Mutating an antibody Fv against a bacterial DUF2949 protein

The starting design is an antibody Fv modeled against a bacterial DUF2949 domain-containing protein, possibly just one domain of it.

Target: MECCEDNPELIQFLLDELKVAPVAIEMAHRLCRQQRGLLPIILWRHGVLSLRQLEQTWDWLIDTPTDRSGDSCFTESSLV

Starting design: VH: EVQLQQSGAELVKPGSSVKISCKTSGDSSLLYKINWVKQSHGKSLEWIGNISINTGTTRYNQKFKGKATLTVDKSSSTAYIQLNSLTSEDSAVYYCARADYGYNPLLRGTFKYWGQGTTLTVSS VL: DIVMTQSPASLSASVGDTVTITCRASEFIGYEVTWYQQKQGGSPQLLVYAANNLADAVPSRFSGSGSGTQFSLKINRLQPEDFGTYYCQHVYTRSSAFGGGTKLEIK

Predicted starting complex, target first:
């Protein structure tokens, strides 16, 4: 899950594959909760992720199937 | 509403090449991929490959490597497929379909928007 | 590569009937199945995403189910506009596979 709640697999991907600084992830989590946004979008909006890195993050989320259909903080009107 | 407009039908001779276009209109989503699909004889659907409109990154079905080349013109929001060394087996309807990246993870990767199709006829 | 095996290949039914179409994935794909409807002369149209979510404006007589490797599309109280061909699909960013299709015809 890429929403404001913890998604340890996504956080590990950001840390390990994209080399995002932990302090930037902590900042993005606070902003994500305040703005009710998505962690990757917050990181991109604040210049932490490039557009290519944002695409890599979305591709990883698509290519990482889950045991659940997902329902938490997502909305059908999400825009990038 | 997002719409995909494909170029018109093509009648060509074996051994030639053709380039089919797919223009997106109706919004300005930041990230999306254009997928190309072949439909032979009005039944089976085969995925050819995709291309990111924003980054130009491509992926191909191994079956179509060497047959198909995908390109984009980002400034016009237009994706292209070029098909080479055409034979009668390449006669089909070719669709472009758009997969968006959005906030809803259930819809990611889904081919929500389709072009009208382009009929390619390769005849001797 | 993932193979999607769809059955039946064709199906005859009457208006008012209930029909079920199935799709099996060659390996675990969670809930990552999409269903499309293609009417004669038209492009495929999104019907169900993530196994059991109806796309916008799709009538509630359609329903999707399944997880893992086994998936179904059910159509209750068939209407004349429901006849056409149905496809299941699985998508990764680097690959995609469609089922062979099910042609639904008027009996």
């Amino acid at each position: 899950m890429e929403c404001c709640e913890d998604n340890p697999e996504l956080i590990q991907f950001l840390l390990d594959e994209l080399k995002v600084a932990p302090v930037a992830i902590e900042m993005a989590h606070r902003l994500c909760r305040q703005q009710r946004g998505l962690l990757p979008i917050i990181l991109w909006r604040h210049g932490v992720l490039s557009l290519r890195q944002l695409e890599q993050t979305w591709d990883w989320l698509i290519d990482t199937p889950t045991d659940r259909s997902g329902d938490s903080c997502f909305t059908e009107s999400s825009l990038v | 509403e997002v719409q995909l407009q494909q170029s018109g039908a093509e009648l060509v001779k074996p051994g030639s090449s053709v380039k089919i276009s797919c223009k997106t209109s109706g919004d300005s989503s930041l990230l999306y991929k254009i997928n190309w699909v072949k439909q032979s004889h009005g039944k089976s659907l085969e995925w050819i490959g995709n291309i990111s409109i924003n980054t130009g990154t491509t992926r191909y079905n191994q079956k179509f490597k060497g047959k198909a080349t995908l390109t984009v013109d980002k400034s016009s929001s237009t994706a292209y497929i070029q098909l080479n060394s055409l034979t009668s087996e390449d006669s089909a309807v070719y669709y472009c379909a758009r997969a968006d990246y959005g906030y809803n993870p259930l819809l990611r990767g889904t081919f929500k928007y389709w072009g009208q199709g382009t009929t390619l006829t390769v005849s001797s | 590569d993932i193979v999607m095996t769809q059955s039946p290949a064709s199906l005859s039914a009457s208006v008012g009937d209930t029909v079920t179409i199935t799709c099996r994935a060659s390996e675990f794909i969670g809930y990552e199945v999409t269903w499309y409807q293609q009417k004669q002369g038209g492009s495929p149209q999104l019907l169900v995403y993530a196994a059991n979510n109806l796309a916008d404006a799709v009538p509630s007589r359609f329903s999707g189910s399944g997880s893992g490797t086994q998936f179904s599309l059910k159509i209750n109280r068939l209407q004349p506009e429901d006849f056409g061909t149905y496809y299941c699909q699985h998508v990764y960013t680097r690959s995609s596979a469609f089922g062979g299709g099910t042609k639904l015809e008027i009996k």

Numbering runs sequentially along each chain. Binder residues are marked heavy or light; unmarked residues are the target's. All structures and binding outcomes are computational estimates, and none has been measured.

The Fv lies along a helical stretch of the target. Heavy L30 and heavy L31 meet a hydrophobic patch around W44 and L51, while heavy S52 and heavy T55 hydrogen-bond to E55. Heavy Y101 and heavy R108 rest against W58 and I62, and heavy K33 pairs with D59. Light T93 and light R94 hold D63, and light Y31 reaches the loop beyond.

Round 1. The modeled complex suggests that Y to L at light position 31 leaves binding about unchanged from the start. The tyrosine spans target D67, R68 and S69, whereas leucine reaches only R68. This loop contact appears dispensable, but with no gain the tyrosine stays.

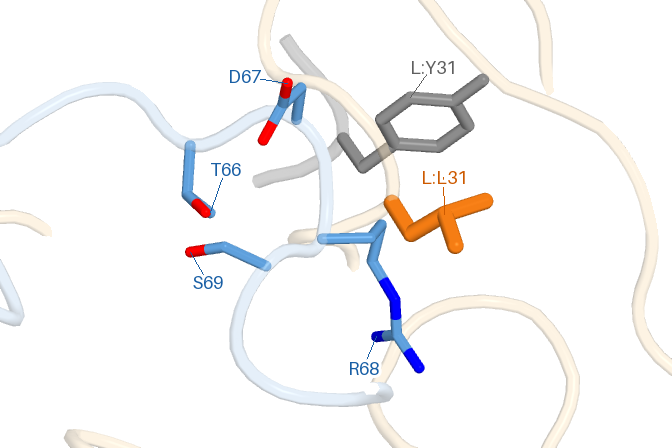
Light Y31L beside target T66 to S69, with the old side chain gray, the new one orange and target residues blue. In every panel, a dashed line is a polar contact in that particular model; the text follows the consensus of the predictions, so the two can differ.

Round 2. Against the running best, Y to F at heavy position 103 likely ties on predicted binding. Without its hydroxyl, the ring keeps target L79 and lets go of S78. The hydroxyl seems to add little, and the starting design stands.

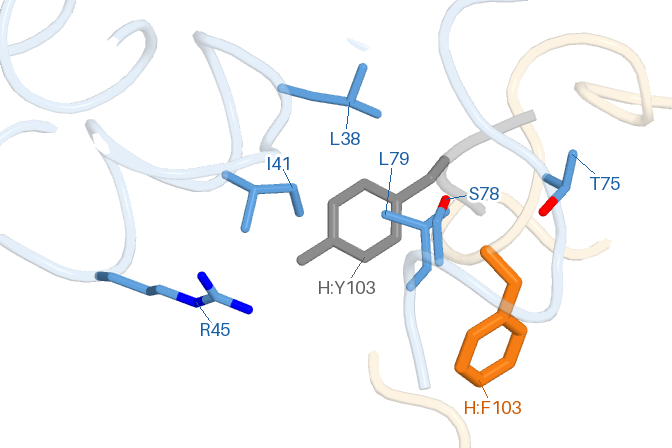
Heavy Y103F with target residues including S78 and L79.

Round 3. The next variant combines L to F at heavy 31, Y to R at heavy 101 and P to R at heavy 105; predicted verdict: detrimental. The original residues cover hydrophobic target side chains, including L51, W58 and F74, which may be poor partners for added charge. The variant cannot be placed reliably, so the cause stays open and all three are dropped.

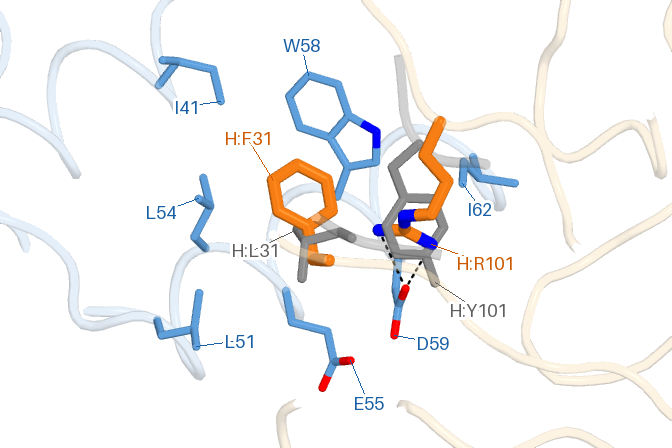
Heavy L31F and Y101R with target residues including L51, W58 and I62.

Round 4. Modeling suggests that T to S at light 93 tightens binding relative to the running best. Serine keeps both the backbone and side-chain hydrogen bonds to target D63, although contact with I62 and the light R94 salt bridge to D63 disappear. Heavy Y103 picks up E76. Shedding a methyl group may let the hydroxyl sit more comfortably. This becomes the running best.

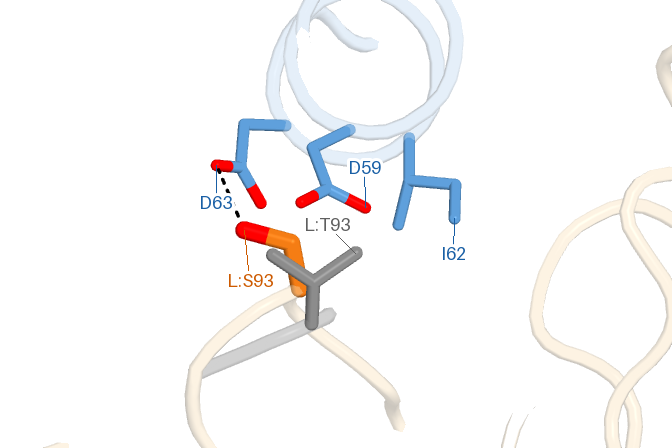
Light T93S with target D59, I62 and D63.

Round 5. Against the running best, Y to K at heavy 101, N to K at light 52 and Y to H at light 92 likely lose on predicted binding. Light H92 adds a hydrogen bond to target D63, but neither lysine finds a stable partner and the Fv moves. Losing the aromatic cover on W58 and I62 is a plausible cost, though it is not isolated. None is kept.

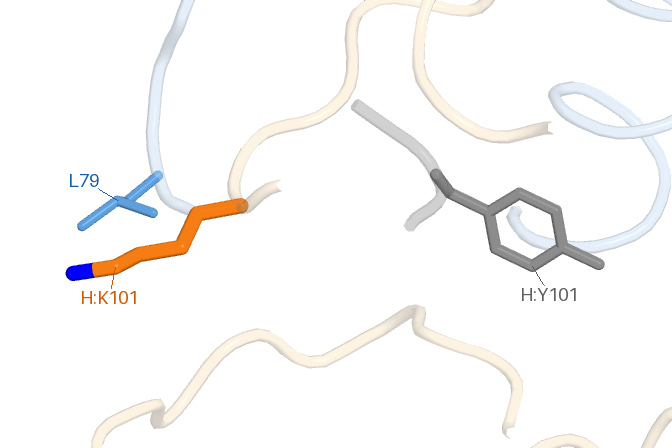
Heavy Y101K near target L79, with the old binder superimposed on the new pose.

Round 6. This variant carries L to N at heavy 31, Y to H at light 31 and Y to N at light 92; predicted verdict: strongly detrimental. No dependable binding geometry emerges. All three reduce hydrophobic surface, and asparagine seems ill suited to target L51 and L54, but the blame cannot be divided. The set is discarded.

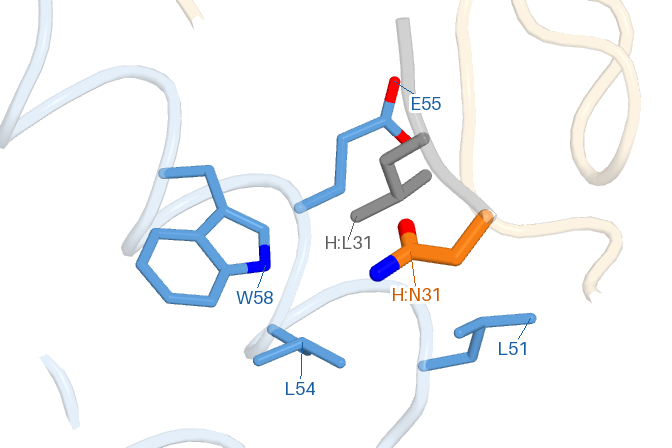
Heavy L31N with target L51, L54, E55 and W58.

Round 7. The modeled complex suggests that L to D at heavy 106 makes no real difference to binding versus the running best. Contact with target S69 and G70 gives way to a salt bridge with R68. The charge pair may only repay the cost of stripping water from both partners. Leucine stays.

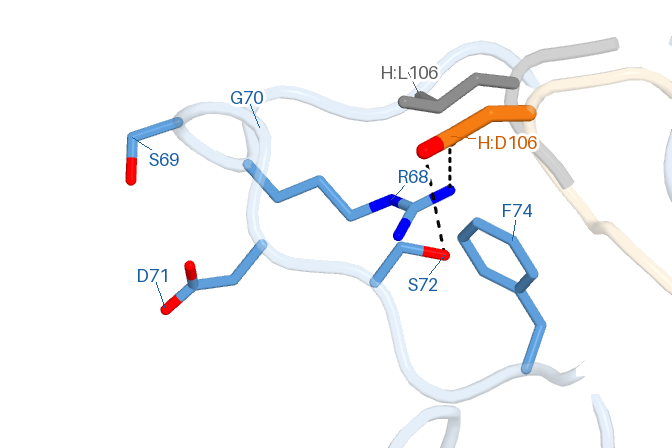
Heavy L106D along the target loop, including R68, S69 and G70.

Round 8. Against the running best, L to F at heavy 31, Y to F at heavy 103 and E to R at light 32 likely win on predicted binding. Heavy F31 moves from target L51, L54 and E55 to W44 and W58, good partners for an aromatic ring. Light R32 lies against I62 and replaces a negative charge facing an acidic target, while heavy F103 only grazes the surface. Heavy R59 also gains a salt bridge to target D59. No single mutation can take the credit, and all three enter the running best.

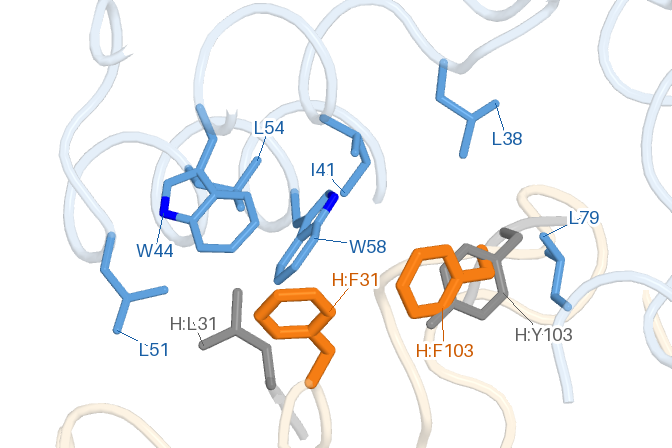
Heavy L31F and Y103F with target residues including W44, W58 and L79.

Round 9. The mutation is S to L at light 93; predicted verdict: detrimental. Leucine reaches target I62 and keeps the backbone hydrogen bond to D63, but cannot make the side-chain one. Light R32 also loses I62. With round 4, this suggests the site prefers a small hydroxyl to hydrophobic bulk. Serine stays.

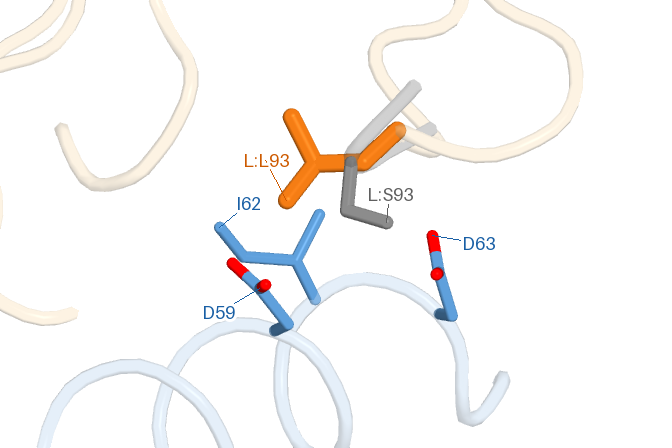
Light S93L with target D59, I62 and D63.

Round 10. Modeling suggests that Y to M at heavy 101, G to M at heavy 102 and G to L at light 30 loosen binding versus the running best. Heavy M101 keeps target W58 but trades I62 for E55, and the side chains replacing the glycines only brush the target. Heavy F31 loses W58, and heavy P105 loses E5 and L38. The changes may disturb neighboring packing, and none carries forward.

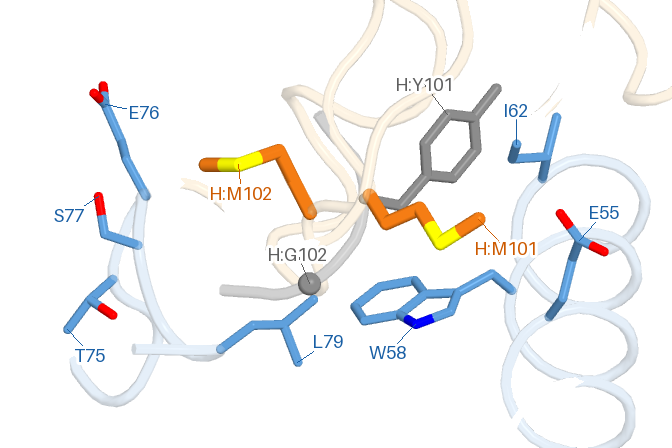
Heavy Y101M and G102M with target residues including E55, W58 and I62.

Round 11. Against the running best, Y to R at light 92 likely ties on predicted binding. Arginine leans on target D63 as tyrosine does, without forming a salt bridge. Placing opposite charges close together is apparently not enough, and tyrosine remains.

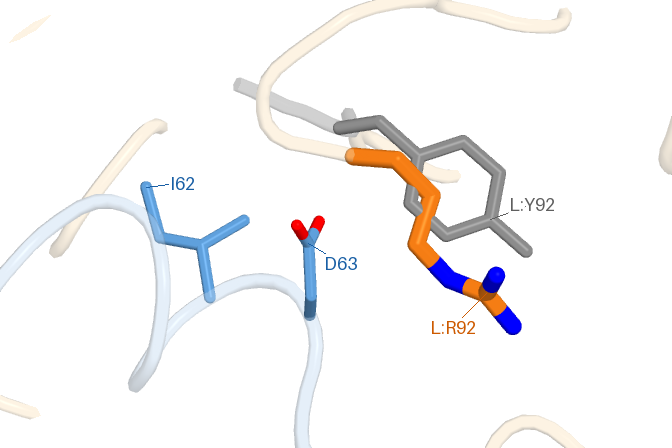
Light Y92R with target I62 and D63.

Round 12. The variant has G to Y at light 30, V to A at light 91 and S to G at light 93; predicted verdict: strongly detrimental. Light Y30 gains target P65, T66 and D67, and light A91 still just grazes I62. Light G93, however, loses both hydrogen bonds to D63, and heavy R59 switches from D59 to D63. Disruption of this polar network is a plausible cause, though not isolated. All three are dropped.

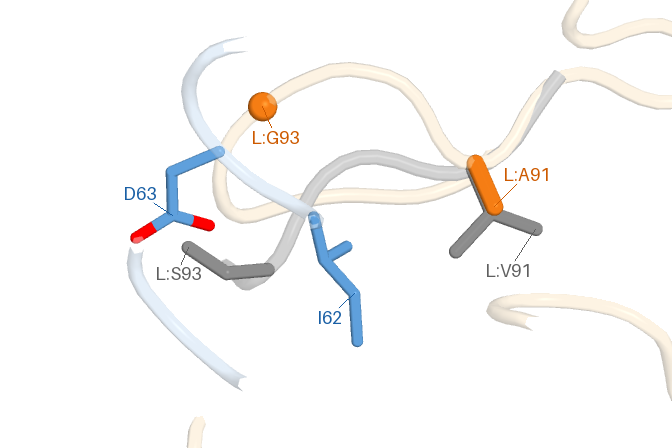
Light S93G and V91A near target I62 and D63, with the old binder superimposed on the new pose.

Round 13. The modeled complex suggests that T to L at heavy 55, N to Q at heavy 104 and Y to L at heavy 113 leave binding level with the running best. Heavy L55 gives up a hydrogen bond to target E55 and adds contact with R52, possibly an even trade. The other two new residues have no lasting target contact. The running best is unchanged.

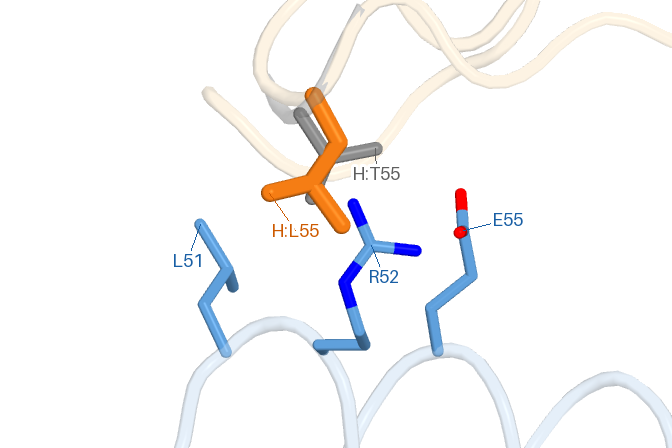
Heavy T55L with target L51, R52 and E55.

Round 14. Against the running best, F to V at heavy 103 likely ties on predicted binding. Phenylalanine only skims target L38, F74 and L79, and valine skims L38 alone. As in round 2, the position seems to bear little load. Phenylalanine stays.

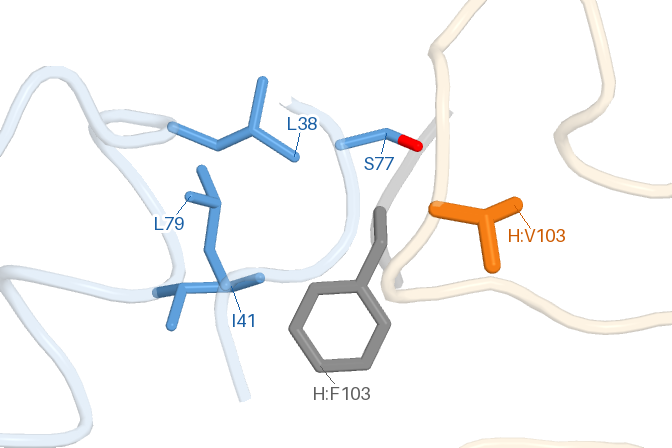
Heavy F103V with target L38, I41, S77 and L79.

Round 15. Next come Y to S at heavy 101, G to Y at heavy 109 and S to N at light 93; predicted verdict: detrimental. Heavy Y109 makes new packing and hydrogen bonds around target W58 and D59. But heavy S101 falls out of contact, light N93 lacks the side-chain bond to D63, and heavy F31 leaves W44 as the Fv repositions. The new contacts apparently do not compensate, so none is kept.

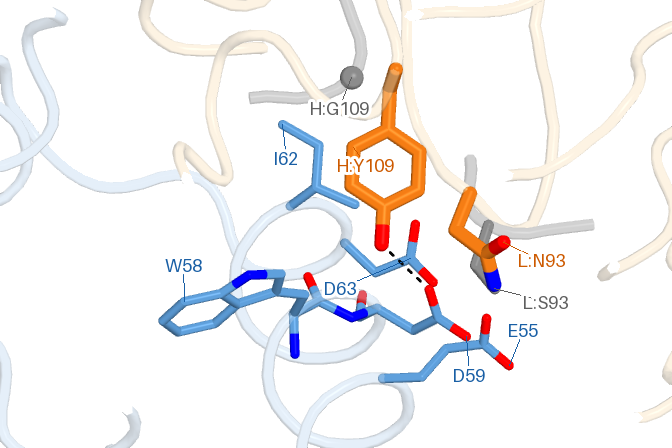
Light S93N and heavy G109Y with target E55, W58, D59, I62 and D63.

Round 16. Modeling suggests that T to Q at heavy 55, Y to M at heavy 101 and R to L at light 32 loosen binding versus the running best. Heavy Q55 loses the hydrogen bond to target E55, both other positions release I62, and the heavy R108 salt bridge to E5 breaks. Uncovering I62 may contribute. The set is discarded.

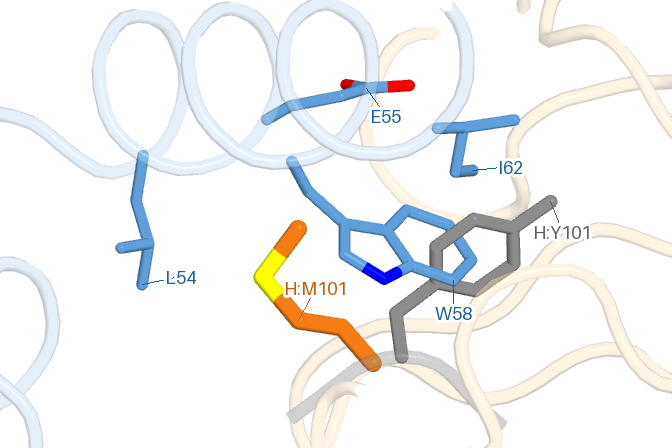
Heavy Y101M with target L54, E55, W58 and I62.

Round 17. Against the running best, R to Y at heavy 59, F to L at heavy 103 and G to I at heavy 109 likely lose heavily on predicted binding. Heavy Y59 cannot keep the salt bridge to target D59, heavy L103 settles on L38, and heavy I109 hardly reaches I62. The Fv shifts, with heavy F31 losing W44 and heavy Y101 losing I62. Since position 103 tolerates other changes, the lost charge or crowding at heavy 109 is more suspect. None is kept.

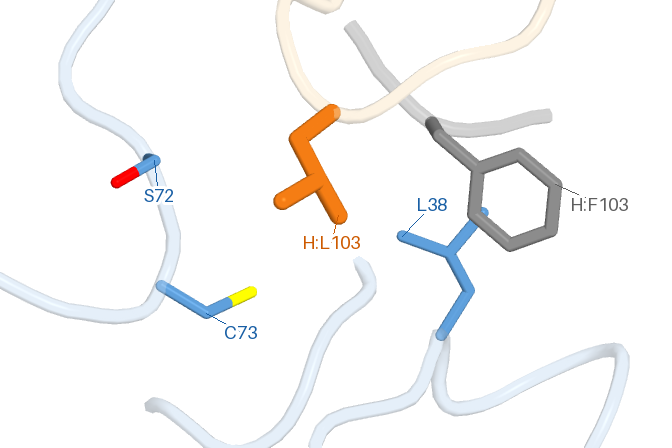
Heavy F103L near target L38, S72 and C73, with the old binder superimposed on the new pose.

The overall best is the round 8 design, carrying light S93, light R32, heavy F31 and heavy F103. It is predicted to bind far better than the start, with moderate confidence in the modeled interface.

Final design: VH: EVQLQQSGAELVKPGSSVKISCKTSGDSSLFYKINWVKQSHGKSLEWIGNISINTGTTRYNQKFKGKATLTVDKSSSTAYIQLNSLTSEDSAVYYCARADYGFNPLLRGTFKYWGQGTTLTVSS VL: DIVMTQSPASLSASVGDTVTITCRASEFIGYRVTWYQQKQGGSPQLLVYAANNLADAVPSRFSGSGSGTQFSLKINRLQPEDFGTYYCQHVYSRSSAFGGGTKLEIK

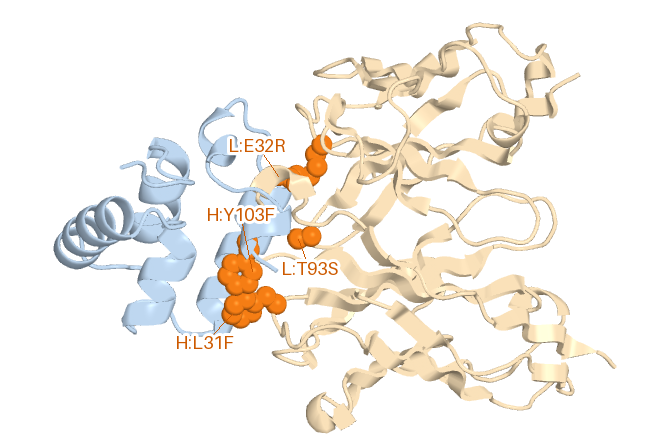
The final complex, with the target pale blue, the binder pale orange and side chains that differ from the start as orange spheres.

The predictions favor a binder that covers the target's hydrophobic W44, W58 and I62 while satisfying its acidic E55, D59 and D63. The clearest preference is serine at light 93, a small hydroxyl bonding to D63. The best design also puts aromatic rings at heavy 31 and heavy 101 and arginine at light 32, though these are only tested in combinations. Heavy K33 and heavy R59 supply positive charge for D59, and heavy S52, T55 and T57 offer hydroxyls to E55.

The predictions argue against bulk or loss of the hydroxyl at light 93, and every variant that replaces heavy Y101 or heavy R59 fares worse, always alongside other mutations. Filling the glycines at heavy 102, heavy 109 or light 30 likewise appears only in losing combinations. The single substitutions tried at light 31, light 92, heavy 103 and heavy 106 change little, so preserving the contacts along the central helix looks more valuable than adding new ones around it.